# Substitutions in a minibinder against an archaeal DUF424 protein

The starting design is a 71-residue minibinder with a short strand and three helices, set against a largely strand-built face of its target, a DUF424 domain-containing protein from Archaea.

Target sequence: MPIRMKVYHRGKETLVAAADADLIGKTFREGKLKIEVGKFYEGDVVTEEAFLDHLKLATIGNFVGKETIDAAKRGGYASDDGVLWIGGVPHAQYVLMIG

Starting design: RPRLEGRYQPPEALRIIEESGDREAVARFLALYARVLEVTFKGDDPDAVAAAMRALRRFFRPFLRRYLRAQ

The binder's strand pairs through Tyr8 with the backbone of target Met97. Its second helix brings Leu37 and Thr40 to target Gln93, and Phe41 to target Ile35, Leu84, Ile86 and His91. Its third helix runs from target Phe40, past Arg10, Glu13 and Ile60, to the target's C-terminus.

All structures and outcomes here are computational predictions, not measurements. Each round starts from the working design, the best so far, and is compared with it.

## Round 1: L37T/G43M

Predicted binding by the L37T/G43M variant falls far behind that of the starting design. Beforehand, binder Leu37 lies against target Gln93, and the loop residue Gly43 grazes target Phe40, Tyr41 and Asn62. The variant cannot be placed reliably, so its contacts are unknown. Lost leucine packing or a less flexible loop could be responsible.

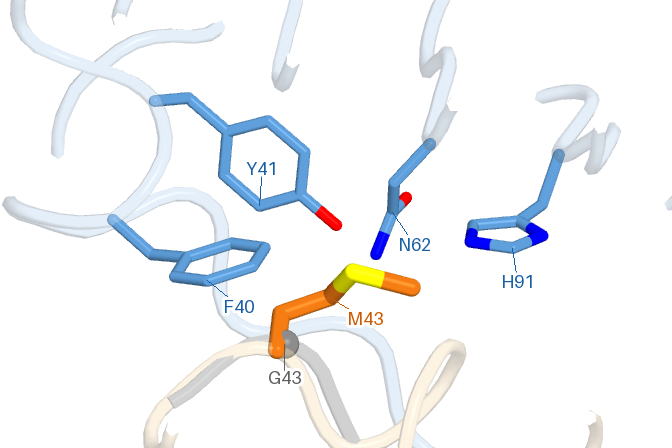
G43M near target Phe40, Tyr41 and Asn62, with the variant laid onto the earlier pose, the old side chain gray, the new one orange and target residues blue. In every panel, a dashed line is a polar contact in that particular model; some don't hold up in repeat predictions, and the text doesn't count them.

## Round 2: L4Q/P46Q

With L4Q/P46Q, the modelled hold on the target is much looser. Binder Pro46 originally nestles against target Tyr8, Arg10 and Phe40, while binder Leu4 only brushes target Ile98. Again no dependable pose emerges. A compact ring may suit that partly aromatic patch better than polar glutamine, but neither substitution is tested alone.

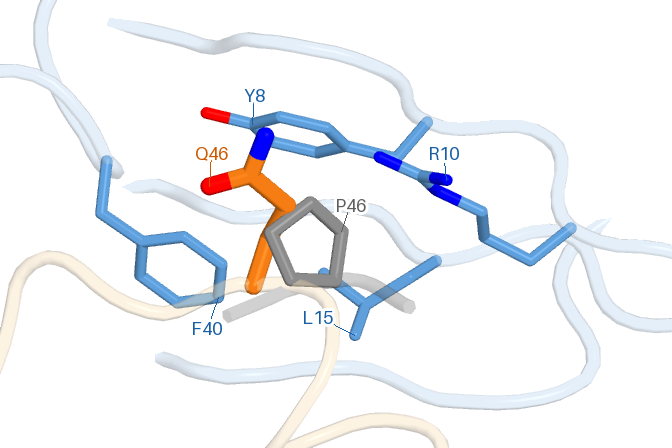
P46Q beside target Tyr8, Arg10, Leu15 and Phe40.

## Round 3: Y8I/D44F

Y8I/D44F is of interest because it impairs predicted binding. Binder Ile8 touches target Met97 but lacks the backbone hydrogen bond that tyrosine makes there. Binder Phe44 reaches target Ile35, Glu36, Phe40 and Tyr41, where aspartate makes little contact, yet binder Thr40 loses target Asn62 and Gln93. The added packing apparently cannot offset these losses.

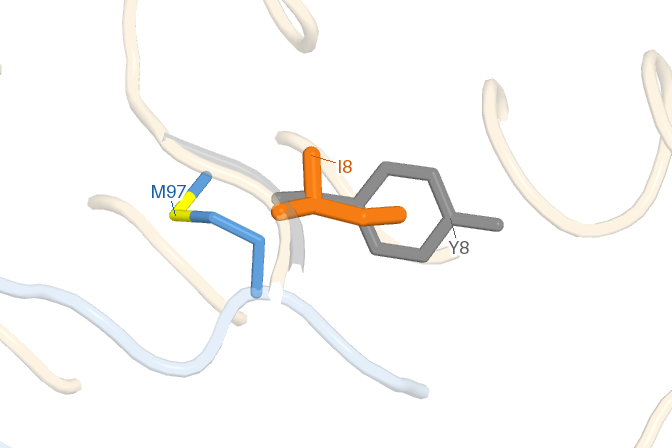
Y8I beside target Met97, with the old binder laid onto the new pose.

## Round 4: R28Q/M53F

Computed binding by the R28Q/M53F variant surpasses that of the starting design, and it becomes the working design. In the third helix, Phe53 keeps methionine's contacts with target Ile60 and Val95 and exchanges Glu13 for Gln93. The pose shifts, and binder Gly6 replaces Tyr8 as the backbone partner of target Met97. Binder position 28 has no lasting contact before or after, so an aromatic ring covering nonpolar surface is the likelier cause, though it is not isolated.

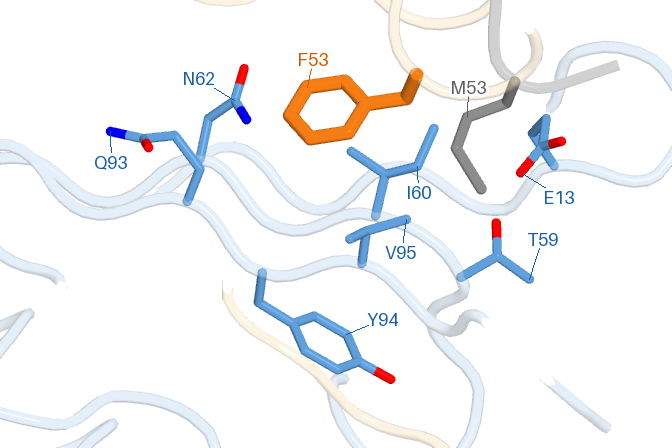
M53F among target Glu13, Ile60, Gln93 and Val95.

## Round 5: Y8Q/R57Y

The substitutions are Y8Q/R57Y, and the predicted hold is far looser. Binder Gln8 preserves the backbone pairing, now with target Val95, but gives up packing against Met97. Binder Tyr57 lies on target Met97 and Ile98, without arginine's salt bridge to Glu13 or its hydrogen bond to the Leu96 backbone. Losses at either site may outweigh the contacts gained at target Gly99.

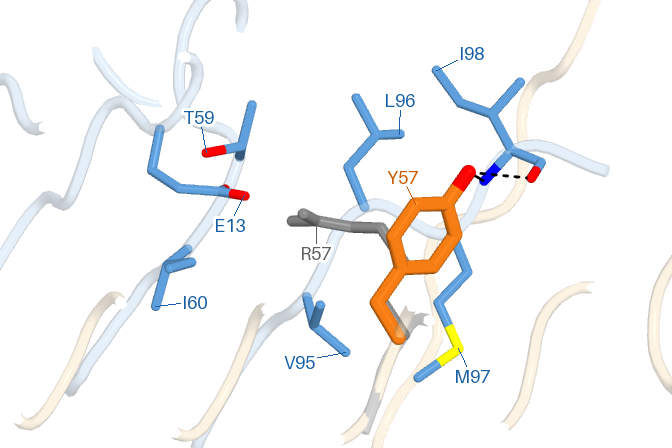
R57Y with target Glu13, Leu96, Met97 and Ile98.

## Round 6: E12L/D47V

E12L/D47V merits a look because it greatly weakens modelled binding. In the first helix, Leu12 meets target Asp81, an unpromising partner for a nonpolar group, where glutamate only skims Ser79. In the third, Val47 forfeits aspartate's salt bridge to target Arg10 and hardly reaches it. The broken charge pair plausibly contributes.

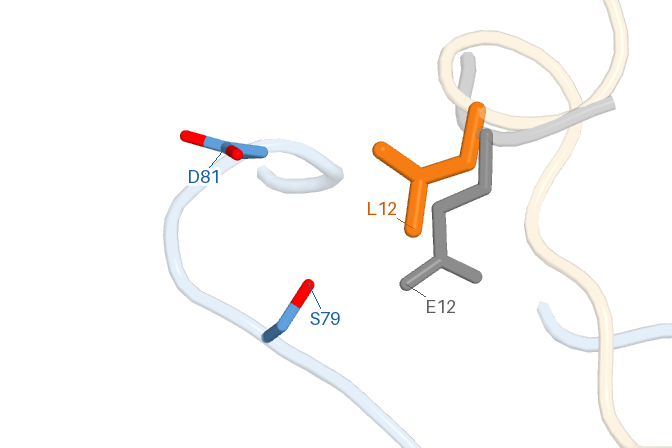
E12L near target Ser79 and Asp81.

## Round 7: F53L/L64V

Binding by the F53L/L64V variant is predicted to trail the working design by a wide margin. Binder Leu53 touches target Glu13 and Ile60 but leaves Gln93 and Val95, while binder position 64 moves from target Ile98 to Gly99. The pose shifts and the strand returns to its starting pairing. This reversal of round 4 suggests that Phe53 supports the newer arrangement.

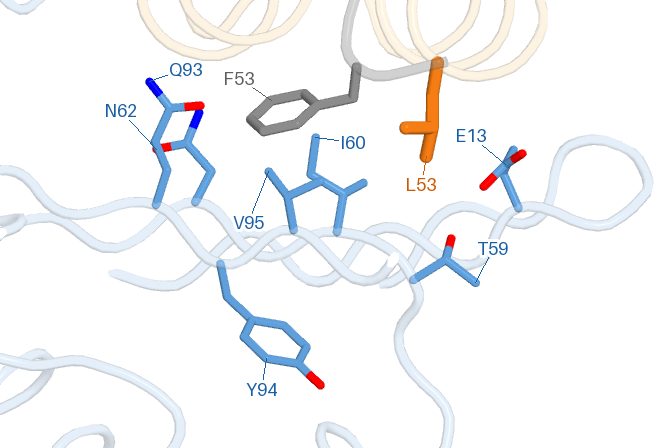
F53L among target Glu13, Ile60, Gln93 and Val95.

## Round 8: A50I/A70S

With A50I/A70S, the computed hold is tighter, and both substitutions carry forward. Binder Ala50, in the third helix, reaches only target Arg10 and Glu13, whereas isoleucine extends to Leu15 and Ile60 as well. Binder position 70 makes no steady contact in either form, so filling this hydrophobic space is the more probable explanation.

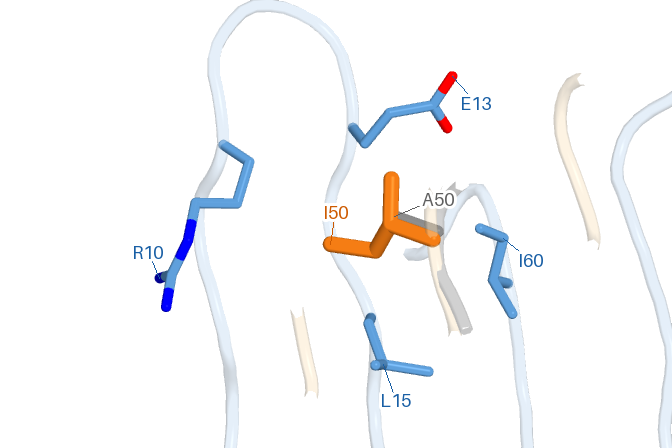
A50I with target Arg10, Glu13, Leu15 and Ile60.

## Round 9: R3L/I50W

R3L/I50W is notable for sharply impairing predicted binding. Binder Leu3 loses arginine's hydrogen bond to the backbone of target Gly75. Binder Trp50 retains target Arg10, Glu13 and Leu15 but trades Ile60 for Tyr8. Tryptophan may be too bulky for the space isoleucine fills, although the loop substitution could share the cost.

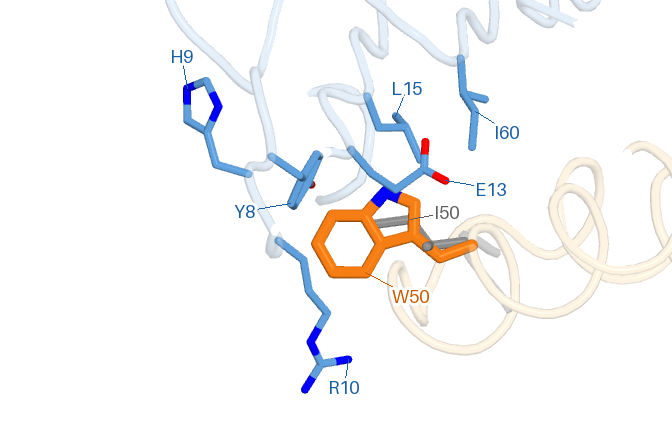
I50W with target Tyr8, Arg10, Glu13, Leu15 and Ile60.

## Round 10: R57M

Modelled binding by the R57M variant trails that of the working design. Methionine rests on target Val95 and Met97 but cannot reproduce arginine's salt bridge to Glu13 or its hydrogen bond to the Leu96 backbone. As the substitution stands alone, it suggests that packing does not replace these polar interactions.

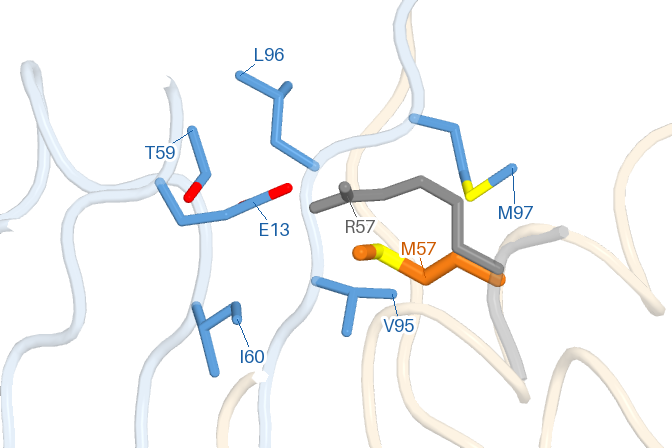
R57M beside target Glu13, Val95, Leu96 and Met97.

## Round 11: L37G/F53D

After L37G/F53D, the expected hold is much looser. Binder Gly37 has no side chain to maintain leucine's contact, now with target Leu84. Binder Asp53 touches target Ile60 and hydrogen-bonds to Gln93 but loses Asn62 and Val95. Burying a charge on nonpolar surface is probably costly, and glycine may also destabilize the second helix.

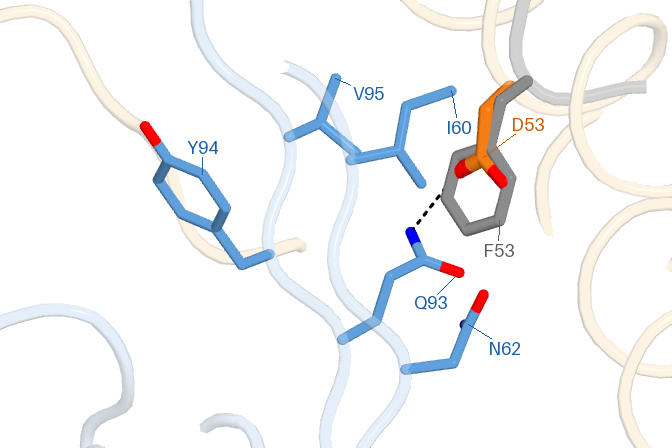
F53D among target Ile60, Asn62, Gln93 and Val95.

## Round 12: R57N

R57N deserves attention because it weakens computed binding. Asparagine still touches target Met97, but the links to Glu13 and the Leu96 backbone disappear. Polarity alone seems insufficient: like methionine and tyrosine, asparagine lacks arginine's combination of reach and positive charge.

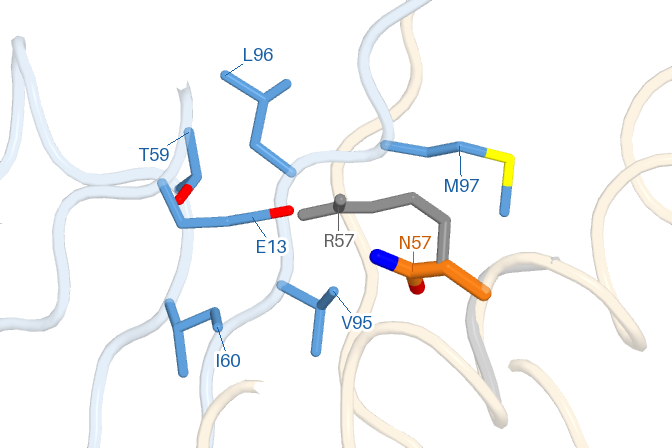
R57N beside target Glu13, Leu96 and Met97.

## Round 13: F41I

Predicted binding by the F41I variant falls short of the working design's. Binder Phe41 sits against target Ile35 and His91 and pairs with the Glu36 backbone. Isoleucine contacts target Ile86 and His91, losing Ile35 and the pairing. The ring may be what seats this end of the second helix against the target strand.

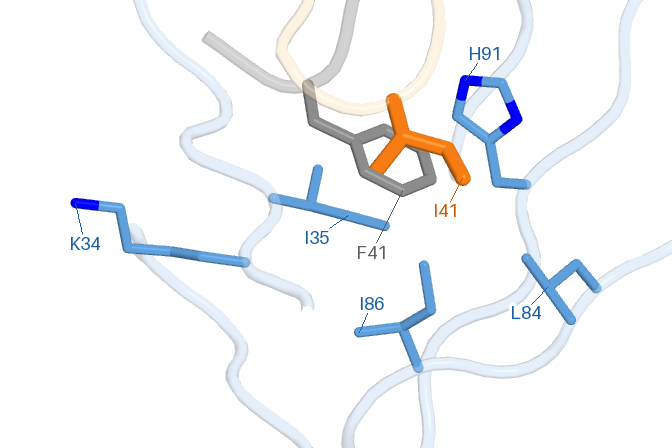
F41I among target Ile35, Leu84, Ile86 and His91.

## Round 14: L37F/T40D

The substitutions are L37F/T40D, and the modelled hold is far looser. Binder Phe37 meets target Leu84 as leucine does. Binder Asp40 keeps threonine's partners, target Asn62 and Gln93, and adds hydrogen bonding to Asn62. These local contacts do not explain the result; crowding by the ring or the cost of stripping water from aspartate might.

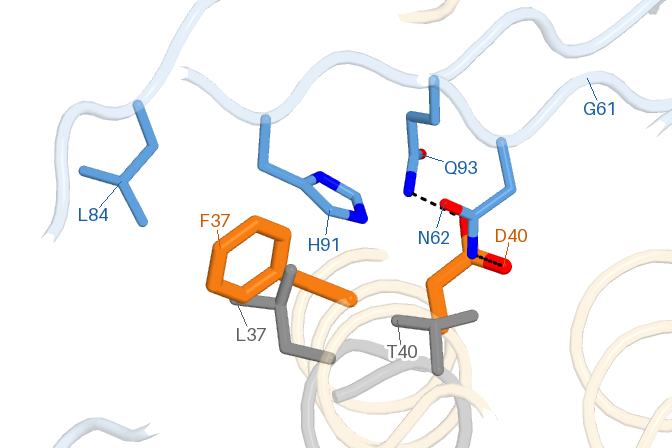
T40D and L37F with target Asn62, Leu84, His91 and Gln93.

## Round 15: P11T

P11T is worth noting because it leaves predicted binding about the same, and the working design keeps proline. In the binder's first helix, Pro11 rests on target Gly82, whereas threonine only grazes Asp81 and Gly82. Binder Gln9 also loses its contact with target Gly82, so this patch appears to contribute little.

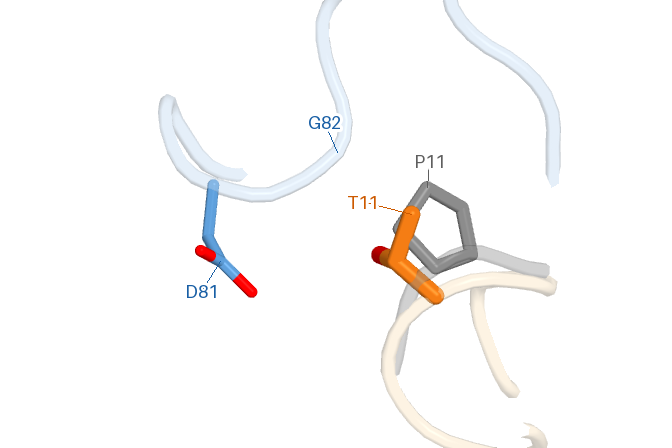
P11T near target Asp81 and Gly82.

## Round 16: F41P

Computed binding by the F41P variant lags far behind that of the working design. Proline retains target Ile35 and the backbone bond with Glu36, but loses His91, and the pose shifts. That bond alone is evidently not enough. Like isoleucine, proline lacks the broad aromatic surface, and it may also distort the helix.

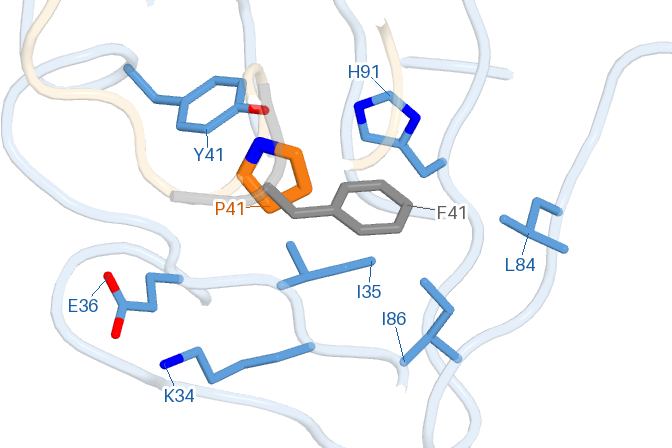
F41P among target Ile35, Glu36, Ile86 and His91.

## Round 17: A13M

With A13M, the predicted hold is tighter, and the substitution is kept. Binder Ala13, in the first helix, scarcely reaches target Met97, while methionine settles on Val95, probably burying more of that nonpolar strand. Binder Leu4 also gains backbone pairing with target Gly99. Contacts from binder Leu4 to target Tyr77 and from binder Arg7 to target Ala58 vanish, as they do in several rejected variants, so their loss is unlikely to explain those outcomes by itself.

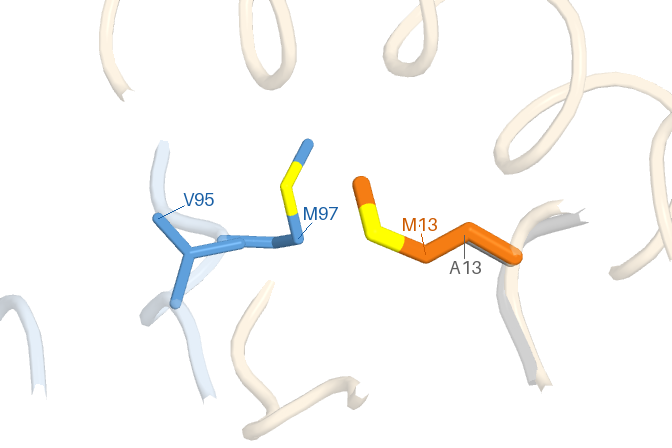
A13M beside target Val95 and Met97.

## The resulting design: A13M/R28Q/A50I/M53F/A70S

The best design overall has a confidently modelled interface and is predicted to bind far better than the start.

Final sequence: RPRLEGRYQPPEMLRIIEESGDREAVAQFLALYARVLEVTFKGDDPDAVIAAFRALRRFFRPFLRRYLRSQ

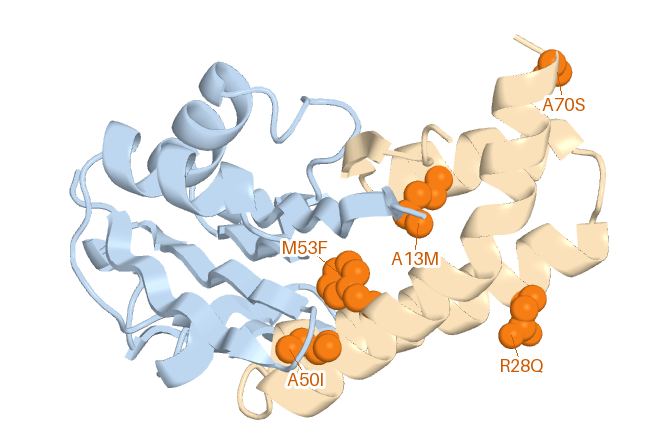
The whole final complex, with the target pale blue, the binder pale orange and side chains that differ from the start as orange spheres.

## What this target wants from a binder

The predictions favor well-sized hydrophobic side chains over the target's strands: Met13 on target Val95, Ile50 on target Leu15 and Ile60, Phe53 across target Ile60, Gln93 and Val95, and Phe41 beside target Ile35. Single substitutions support the choices at binder positions 13 and 41, while those at 50 and 53 are inferred from pairs.

Around this core, they favor a long, positive Arg57 facing target Glu13 and, less certainly, an acidic Asp47 facing target Arg10. The binder's strand pairs through Gly6 and Tyr8 with the backbone of target Met97 and Val95.

They disfavor neutral replacements for binder Arg57 and nonaromatic ones for Phe41. Paired substitutions also caution against tryptophan at binder position 50, leucine or aspartate at 53, and disturbing Tyr8, Leu37, Thr40 or Pro46. Extra contacts do not ensure better predicted binding; the gains come with added nonpolar packing that preserves the charge pairs and keeps the strand paired.